# Nanobody mutations against a bacterial DUF5615 domain-containing protein

Target, a bacterial DUF5615 domain-containing protein: MASMSDFIVYLDECLDSDKLIALLKREGWAVISPRDVGTLGRSDANHLEFCAQHGYSLLTADPDDFLALHRQWQAQGRKHSGILAVYAERDLSKNMSDHDIVQAIKKLLASGVPIADQFIVLNHWR

Starting nanobody, numbered sequentially rather than by an antibody scheme: QVQLQESGGGLVQAGGSLRLSCAASGSVGRIYQMGWYRQAPGKQREFVAISRGGFIDYAGSVKGRFTISRDNAKNTVYLQMNSLEPEDTAVYYCNVISRSILYWGQGTQVTVSA

Folding the sequences together gives this model.
Amino acid sequence: MASMSDFIVYLDECLDSDKLIALLKREGWAVISPRDVGTLGRSDANHLEFCAQHGYSLLTADPDDFLALHRQWQAQGRKHSGILAVYAERDLSKNMSDHDIVQAIKKLLASGVPIADQFIVLNHWR
Amino acid sequence: QVQLQESGGGLVQAGGSLRLSCAASGSVGRIYQMGWYRQAPGKQREFVAISRGGFIDYAGSVKGRFTISRDNAKNTVYLQMNSLEPEDTAVYYCNVISRSILYWGQGTQVTVSA
């Protein structure tokens, strides 16, 4: 009776697009949008708190603020359900597309690497 | 396909109590998570309570007054609301995550008069 493969992704506002949502849902993952749960316009700290409270993995393309929060939470002994970060590339033509993001998540999940309580750079999972 | 049926809303005077129910039916698999949200006019939807496995938590504004519980055999979640205040007036929605799909109910109105 394992529910450890229940991957539920929460989209940072910068990634909250109909196209990305549709691609993620096509993989069979529950997708949480700030619009649906009343977190639009809240701080990065509030988004991470919401995700931890609900068991959601946070997907962000604004990663440095969430890296800082992650390190702060580690120092405080606070736990979260994972932060999946997408960094802009130096060469903008190489930025991860929505398809690239979805494929990176698939590789990550297939790998068995723990997501809970981790800050994971999806660019490395291309 | 999962359908959620909410019930138990209504009009109550401040200080009163209501008990909301949300029953999941249809092709209900293993339910990972059940929860309650609410939306007052002119506001964003707001988290109220969550039950996930053995974990239970609440929004700060309702802690100590509201209690979530669930009956796994009936695939039903409950929200006992005590010491109601006019600020609790909202449409209350349940949600369920089952088989990686998030389902929402259609909502039940709770109105708390002064």

All structures and binding outcomes here are computed predictions, not laboratory measurements.

## CDR3 and its surroundings

Problem: In the binder's CDR3, S100 rests against target W29 and shares a backbone-to-backbone hydrogen bond with target A30. What does S100→T do?

Solution: Predicted binding is far weaker, and the mutant has no reliable placement on the target. Threonine keeps the hydroxyl and adds only a methyl branch, so this position may have little spare room. The starting design remains the current lead.

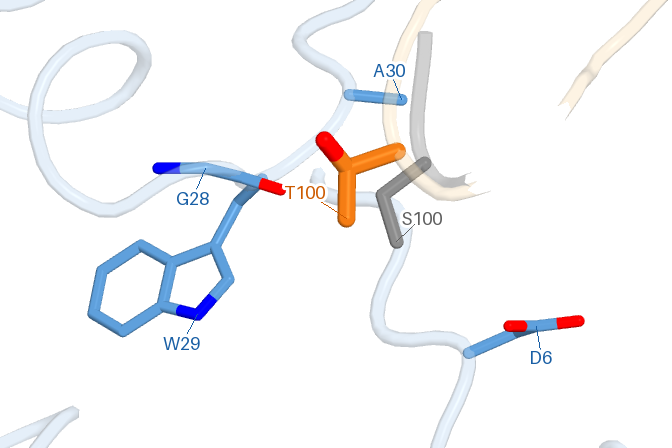
S100→T laid onto the earlier pose, with the old side chain gray, the new one orange, and target D6, G28, W29 and A30 blue. Each close-up shows one of several predicted models, with close polar atoms joined by dashes; a bond that most other predictions lack is treated as absent in the text.

Problem: R30, in CDR1, has no steady target contact, while S100 meets target W29 and A30. How does R30→Y with S100→W fare?

Solution: The pair is expected to hurt greatly, and no convincing complex emerges. Tryptophan may be too bulky for position 100, although losing the arginine could also matter.

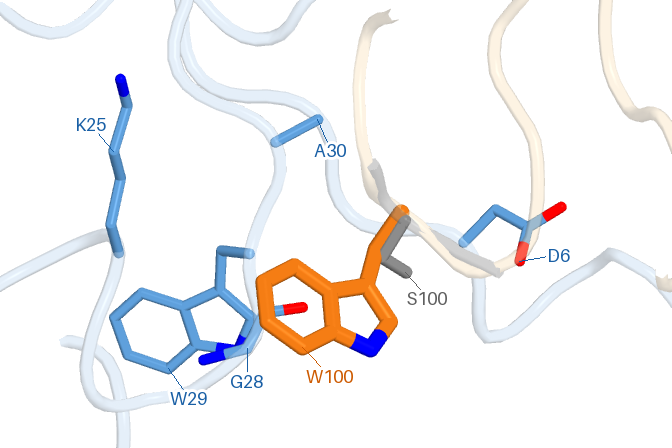
S100→W laid onto the earlier pose, near target K25, G28, W29 and A30.

Problem: I97, in CDR3, lies against target I8. What follows from shortening it with I97→V?

Solution: The mutant is a much poorer predicted binder, with an uncertain position on the target. Valine is also hydrophobic and branched, which suggests that the extra reach of isoleucine matters.

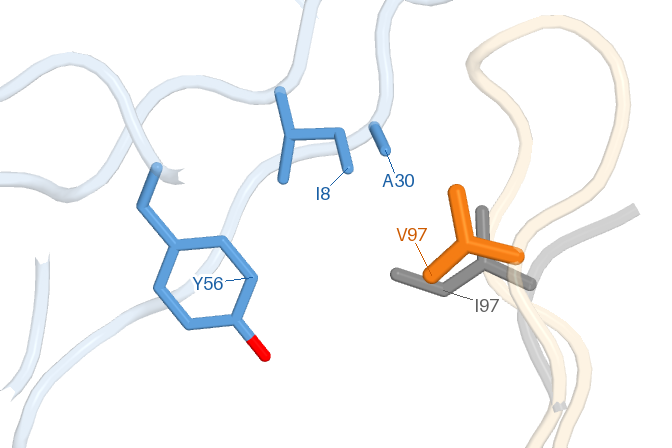
I97→V with target I8, A30 and Y56.

Problem: L102, also in CDR3, only grazes target I32. What is the effect of L102→W?

Solution: It is predicted to impair binding severely, leaving no dependable bound arrangement. A light contact need not mean an empty pocket, and the large ring may not fit. The current lead is still the starting design.

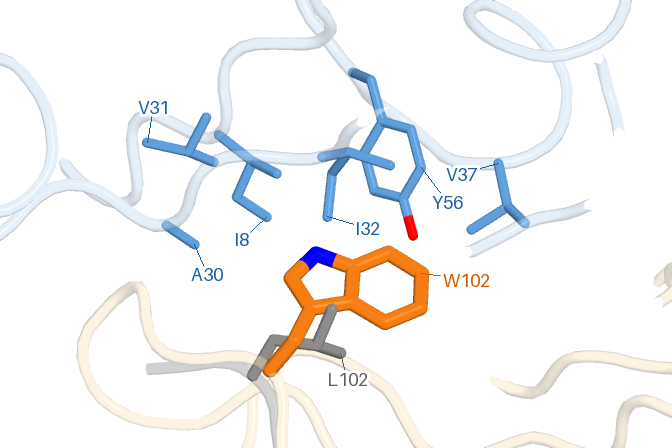
L102→W laid onto the earlier pose, near target V31, I32, V37 and Y56.

## The three loops around target D6, A30 and H54

Problem: In CDR1, Y32 touches target D6 and I8, and Q33 hydrogen-bonds to target Y56. In CDR2, F55 brushes target Q53. What happens with Y32→L, Q33→A and F55→L together?

Solution: Predicted binding is stronger, and this mutant becomes the current lead. L32 keeps the tyrosine's partners, A33 has no steady contact, and L55 settles against target H54. Binder R52 now reaches target I8 and bonds to the target D6 backbone, while binder F47 gains target F50.

Hydrogen bonds from binder R52 and D57 to target Q53 disappear, as does the one from S100 to target A30. Smaller side chains may let the loops seat differently, but no single mutation can take the credit.

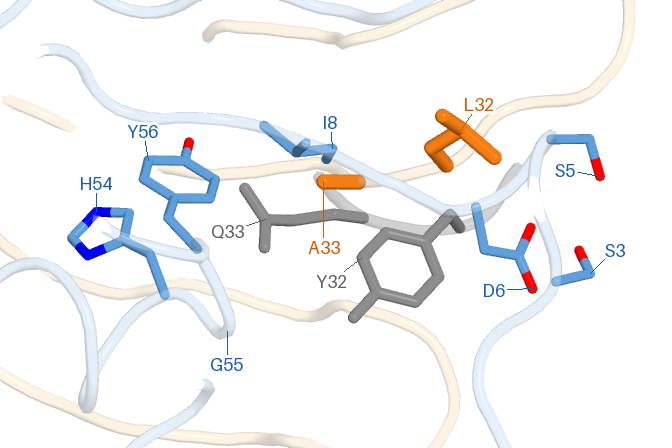
Y32→L and Q33→A with target D6, I8, H54 and Y56.

Problem: In the current lead, S100 hydrogen-bonds to the target G28 backbone and touches target A30, while L102 leans on target D36. What do S100→T and L102→P do together?

Solution: They are expected to hurt badly, and the mutant cannot be placed with confidence. Threonine is a suspect, given its earlier result alone, but this pair does not reveal what proline contributes. The current lead stays.

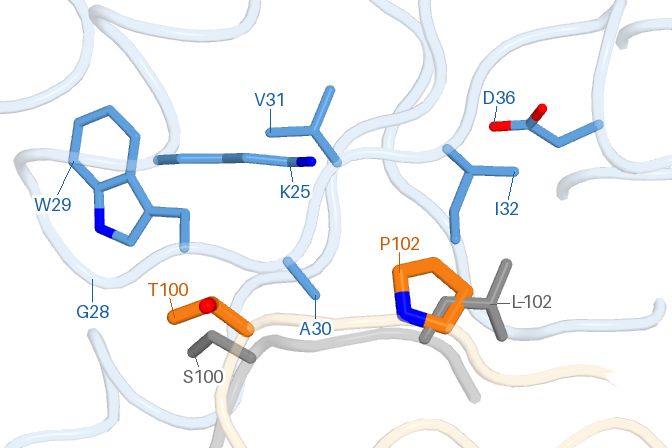
S100→T and L102→P with target G28, W29, A30, I32 and D36.

Problem: Binder L32 contacts target D6 and I8, and D57, in CDR2, lies against target Q53. How does L32→M with D57→N compare?

Solution: The pair is predicted to improve binding and is carried forward into the current lead. M32 keeps the same partners, and N57 adds a hydrogen bond to the target Q53 backbone. Asparagine can donate a hydrogen bond to a backbone carbonyl, which charged aspartate cannot. That is a plausible reason, though flexible methionine may also fit more comfortably.

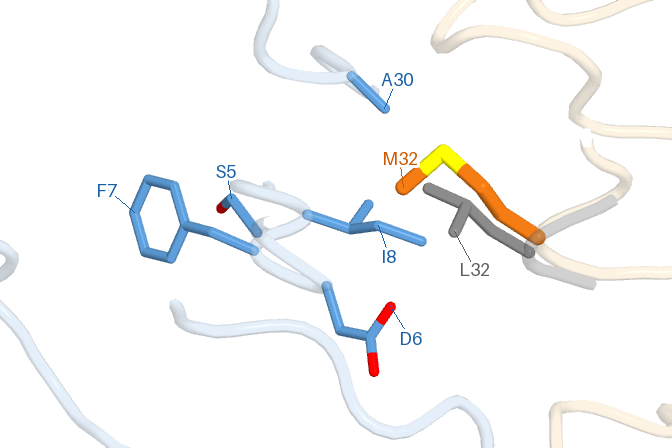
L32→M with target D6, F7, I8 and A30.

## CDR2 and CDR3 along the target's helices and loops

Problem: Binder N57 bonds to the target Q53 backbone. S100 bonds to the target G28 backbone and touches target W29 and A30. What comes of N57→H with S100→I?

Solution: This is a far poorer predicted binder. H57 still touches target Q53, and I100 spreads over target K25, G28, W29 and A30, but neither keeps its hydrogen bond. Binder F47 also loses target F50. New bonds from the framework to target D36 and R42 apparently do not compensate.

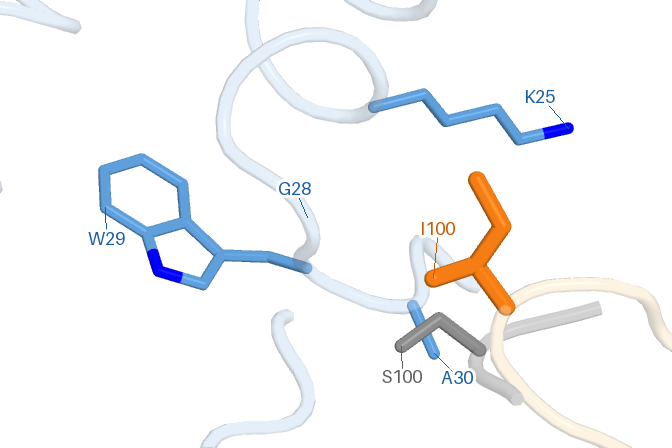
S100→I with target K25, G28, W29 and A30.

Problem: I50, in CDR2, sits against target H54. What does I50→Y change?

Solution: Predicted binding is much weaker. Y50 keeps the contact and even bonds to the target H54 backbone, and binder R45 gains a backbone bond to target R42. However, framework Y37 loses target V37, so the larger ring may shift the binder away from useful packing.

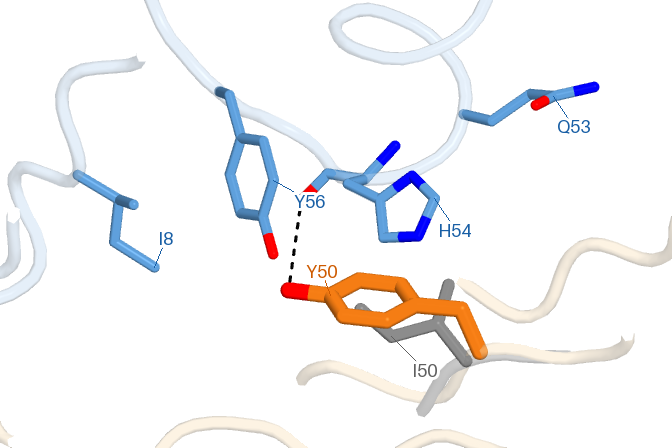
I50→Y with target I8, Q53, H54 and Y56.

Problem: R52, in CDR2, hydrogen-bonds to the backbones of target D6 and G55 and lies along target I8. How does R52→L fare?

Solution: The mutation is expected to hurt severely, and no trustworthy pose results. Leucine is shorter and its side chain cannot donate hydrogen bonds, so it presumably fails to bridge these two stretches of the target.

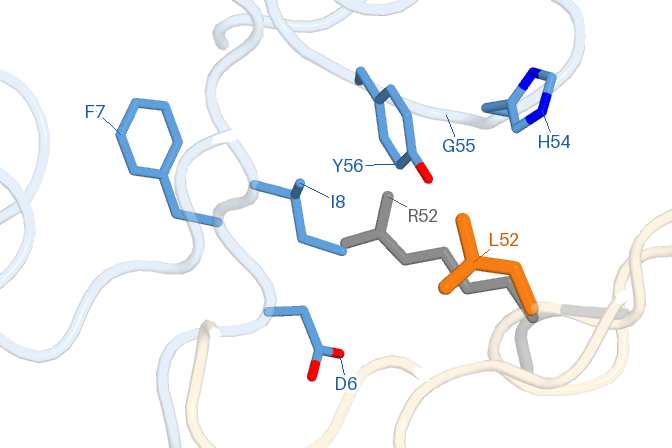
R52→L laid onto the earlier pose, near target D6, I8 and G55.

Problem: Binder I50 and L55 both touch target H54, and S100 bonds to target G28 beside W29 and A30. What is the result of I50→T, L55→M and S100→V?

Solution: Together they are predicted to impair binding greatly. T50 and M55 still meet target H54, M55 adds target G55, and binder W104 bonds to the target D36 backbone. V100 touches the serine's partners without its hydrogen bond. Replacing the serine is a likely cost, but the CDR2 mutations may share the blame.

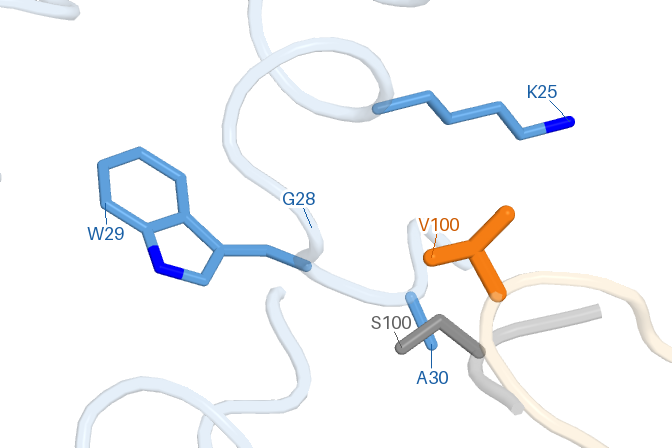
S100→V with target K25, G28, W29 and A30.

Problem: Binder N57 and S100 bond to the backbones of target Q53 and G28, respectively. What happens with N57→Y and S100→T?

Solution: Predicted binding is far weaker, with no well-defined complex. The result agrees with the earlier S100→T mutants, so it says little about tyrosine at position 57 by itself.

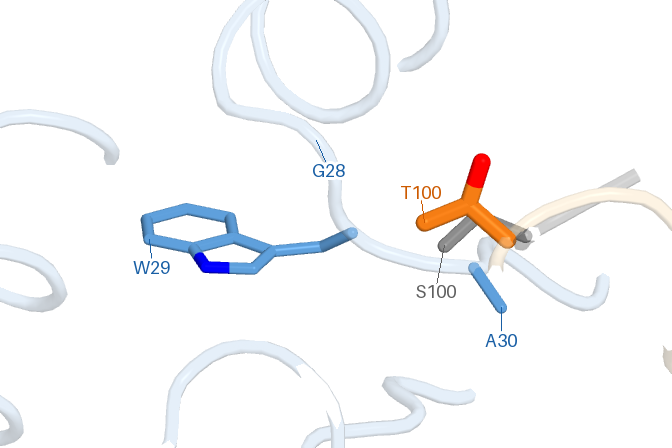
S100→T with target G28, W29 and A30.

Problem: S100 lies against target W29 and A30 while bonding to target G28. What does the long, unbranched side chain of S100→M do there?

Solution: It makes a much poorer predicted binder. M100 touches the same residues but loses the hydrogen bond. Elsewhere, binder M32 gains target A30 and Y37 loses target V37. Since both threonine and methionine fare badly alone, neither branching nor a missing hydroxyl explains everything, and serine's small size probably matters.

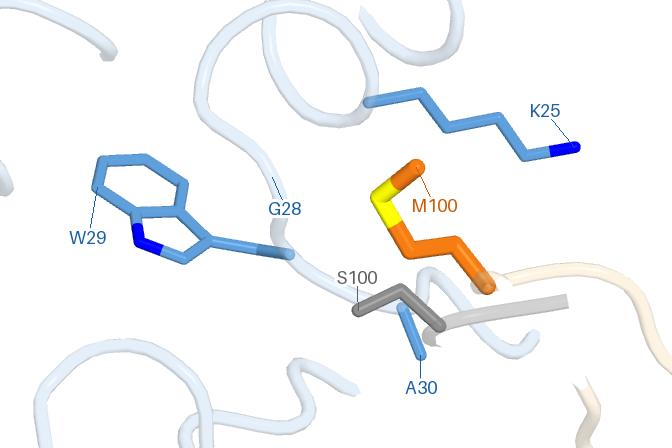
S100→M with target K25, G28, W29 and A30.

Problem: Binder R52 links the backbones of target D6 and G55, and S100 bonds to target G28. How does R52→E with S100→T compare?

Solution: The combination is expected to hurt greatly, and its placement is unreliable. Glutamate cannot replace arginine as a hydrogen bond donor and may be repelled by target D6, although S100→T could account for the result alone.

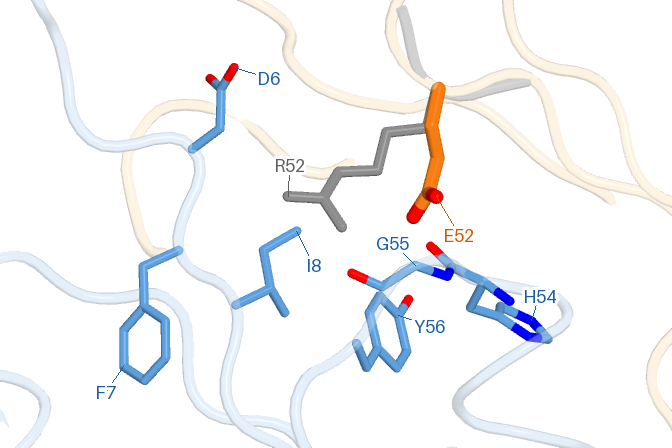
R52→E laid onto the earlier pose, near target D6, I8 and G55.

Problem: In CDR2, I50 contacts target H54 and Y58 just skims target Q53. What follows from I50→T with Y58→R?

Solution: Predicted binding is much weaker, and there is no reliable structure to explain why. Every mutant at position 50 fares poorly, hinting that isoleucine suits it, but neither mutation is isolated here. The current lead is still the mutant that introduces M32 and N57.

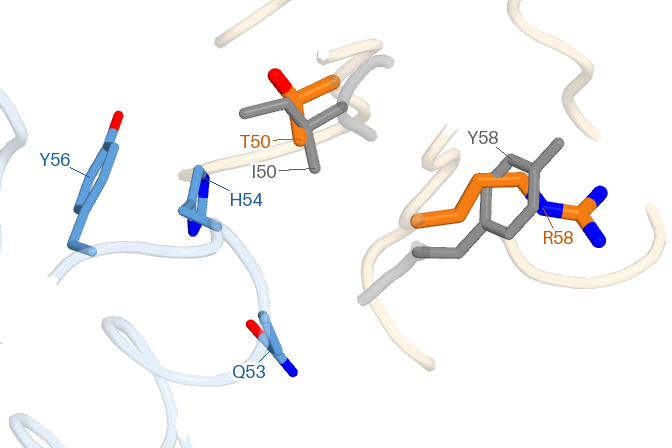
I50→T and Y58→R with target Q53, H54 and Y56.

Problem: L102, in CDR3, now rests on target I32 and D36. What does L102→P do alone?

Solution: It is expected to help, and the mutant becomes the current lead. P102 only brushes target V31 and I32, while framework R45 gains a hydrogen bond to the target D36 backbone. Compact proline may stiffen the loop or let the framework approach, consistent with the poor result for bulky tryptophan. This also points to threonine as the liability in the earlier pairing with proline, though that mutant has a different background.

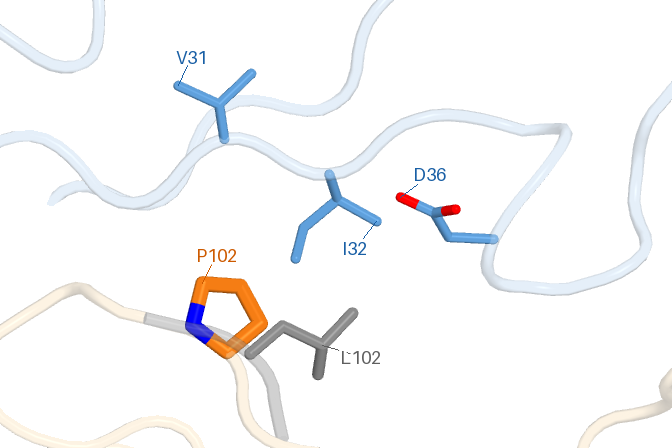
L102→P with target V31, I32 and D36.

## The whole interface

The best design overall carries Y32→M, Q33→A, F55→L, D57→N and L102→P. It is a far better predicted binder than the starting nanobody, and its interface is modelled with confidence.

Final nanobody: QVQLQESGGGLVQAGGSLRLSCAASGSVGRIMAMGWYRQAPGKQREFVAISRGGLINYAGSVKGRFTISRDNAKNTVYLQMNSLEPEDTAVYYCNVISRSIPYWGQGTQVTVSA

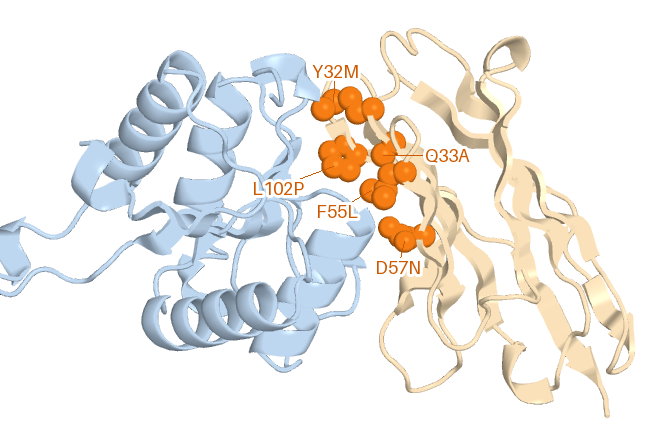
The final complex, with the target pale blue, the binder pale orange and the side chains that differ from the start as orange spheres.

The predictions favor a binder that surrounds target H54 and its helix with aromatic framework residues, Y37 and F47, and medium-sized aliphatic ones, I50 and L55. Framework Q44, R45 and W104 hold the target stretch from D36 to L40. Hydrophobic M32 and I97 cover target I8 and Y56, respectively, and binder R30 forms a salt bridge with target D6.

They also favor hydrogen bond donors facing the target's backbone: a long arginine at binder position 52, a small serine at 100 and probably asparagine at 57. Compact proline suits position 102. Support for M32, A33, L55 and N57 comes only from combined mutations.

The predictions argue against enlarging S100, replacing R52, shortening I97, or placing large aromatic rings at binder positions 50 and 102. Added contacts alone do not ensure stronger predicted binding, particularly when existing packing or hydrogen bonds are lost in exchange.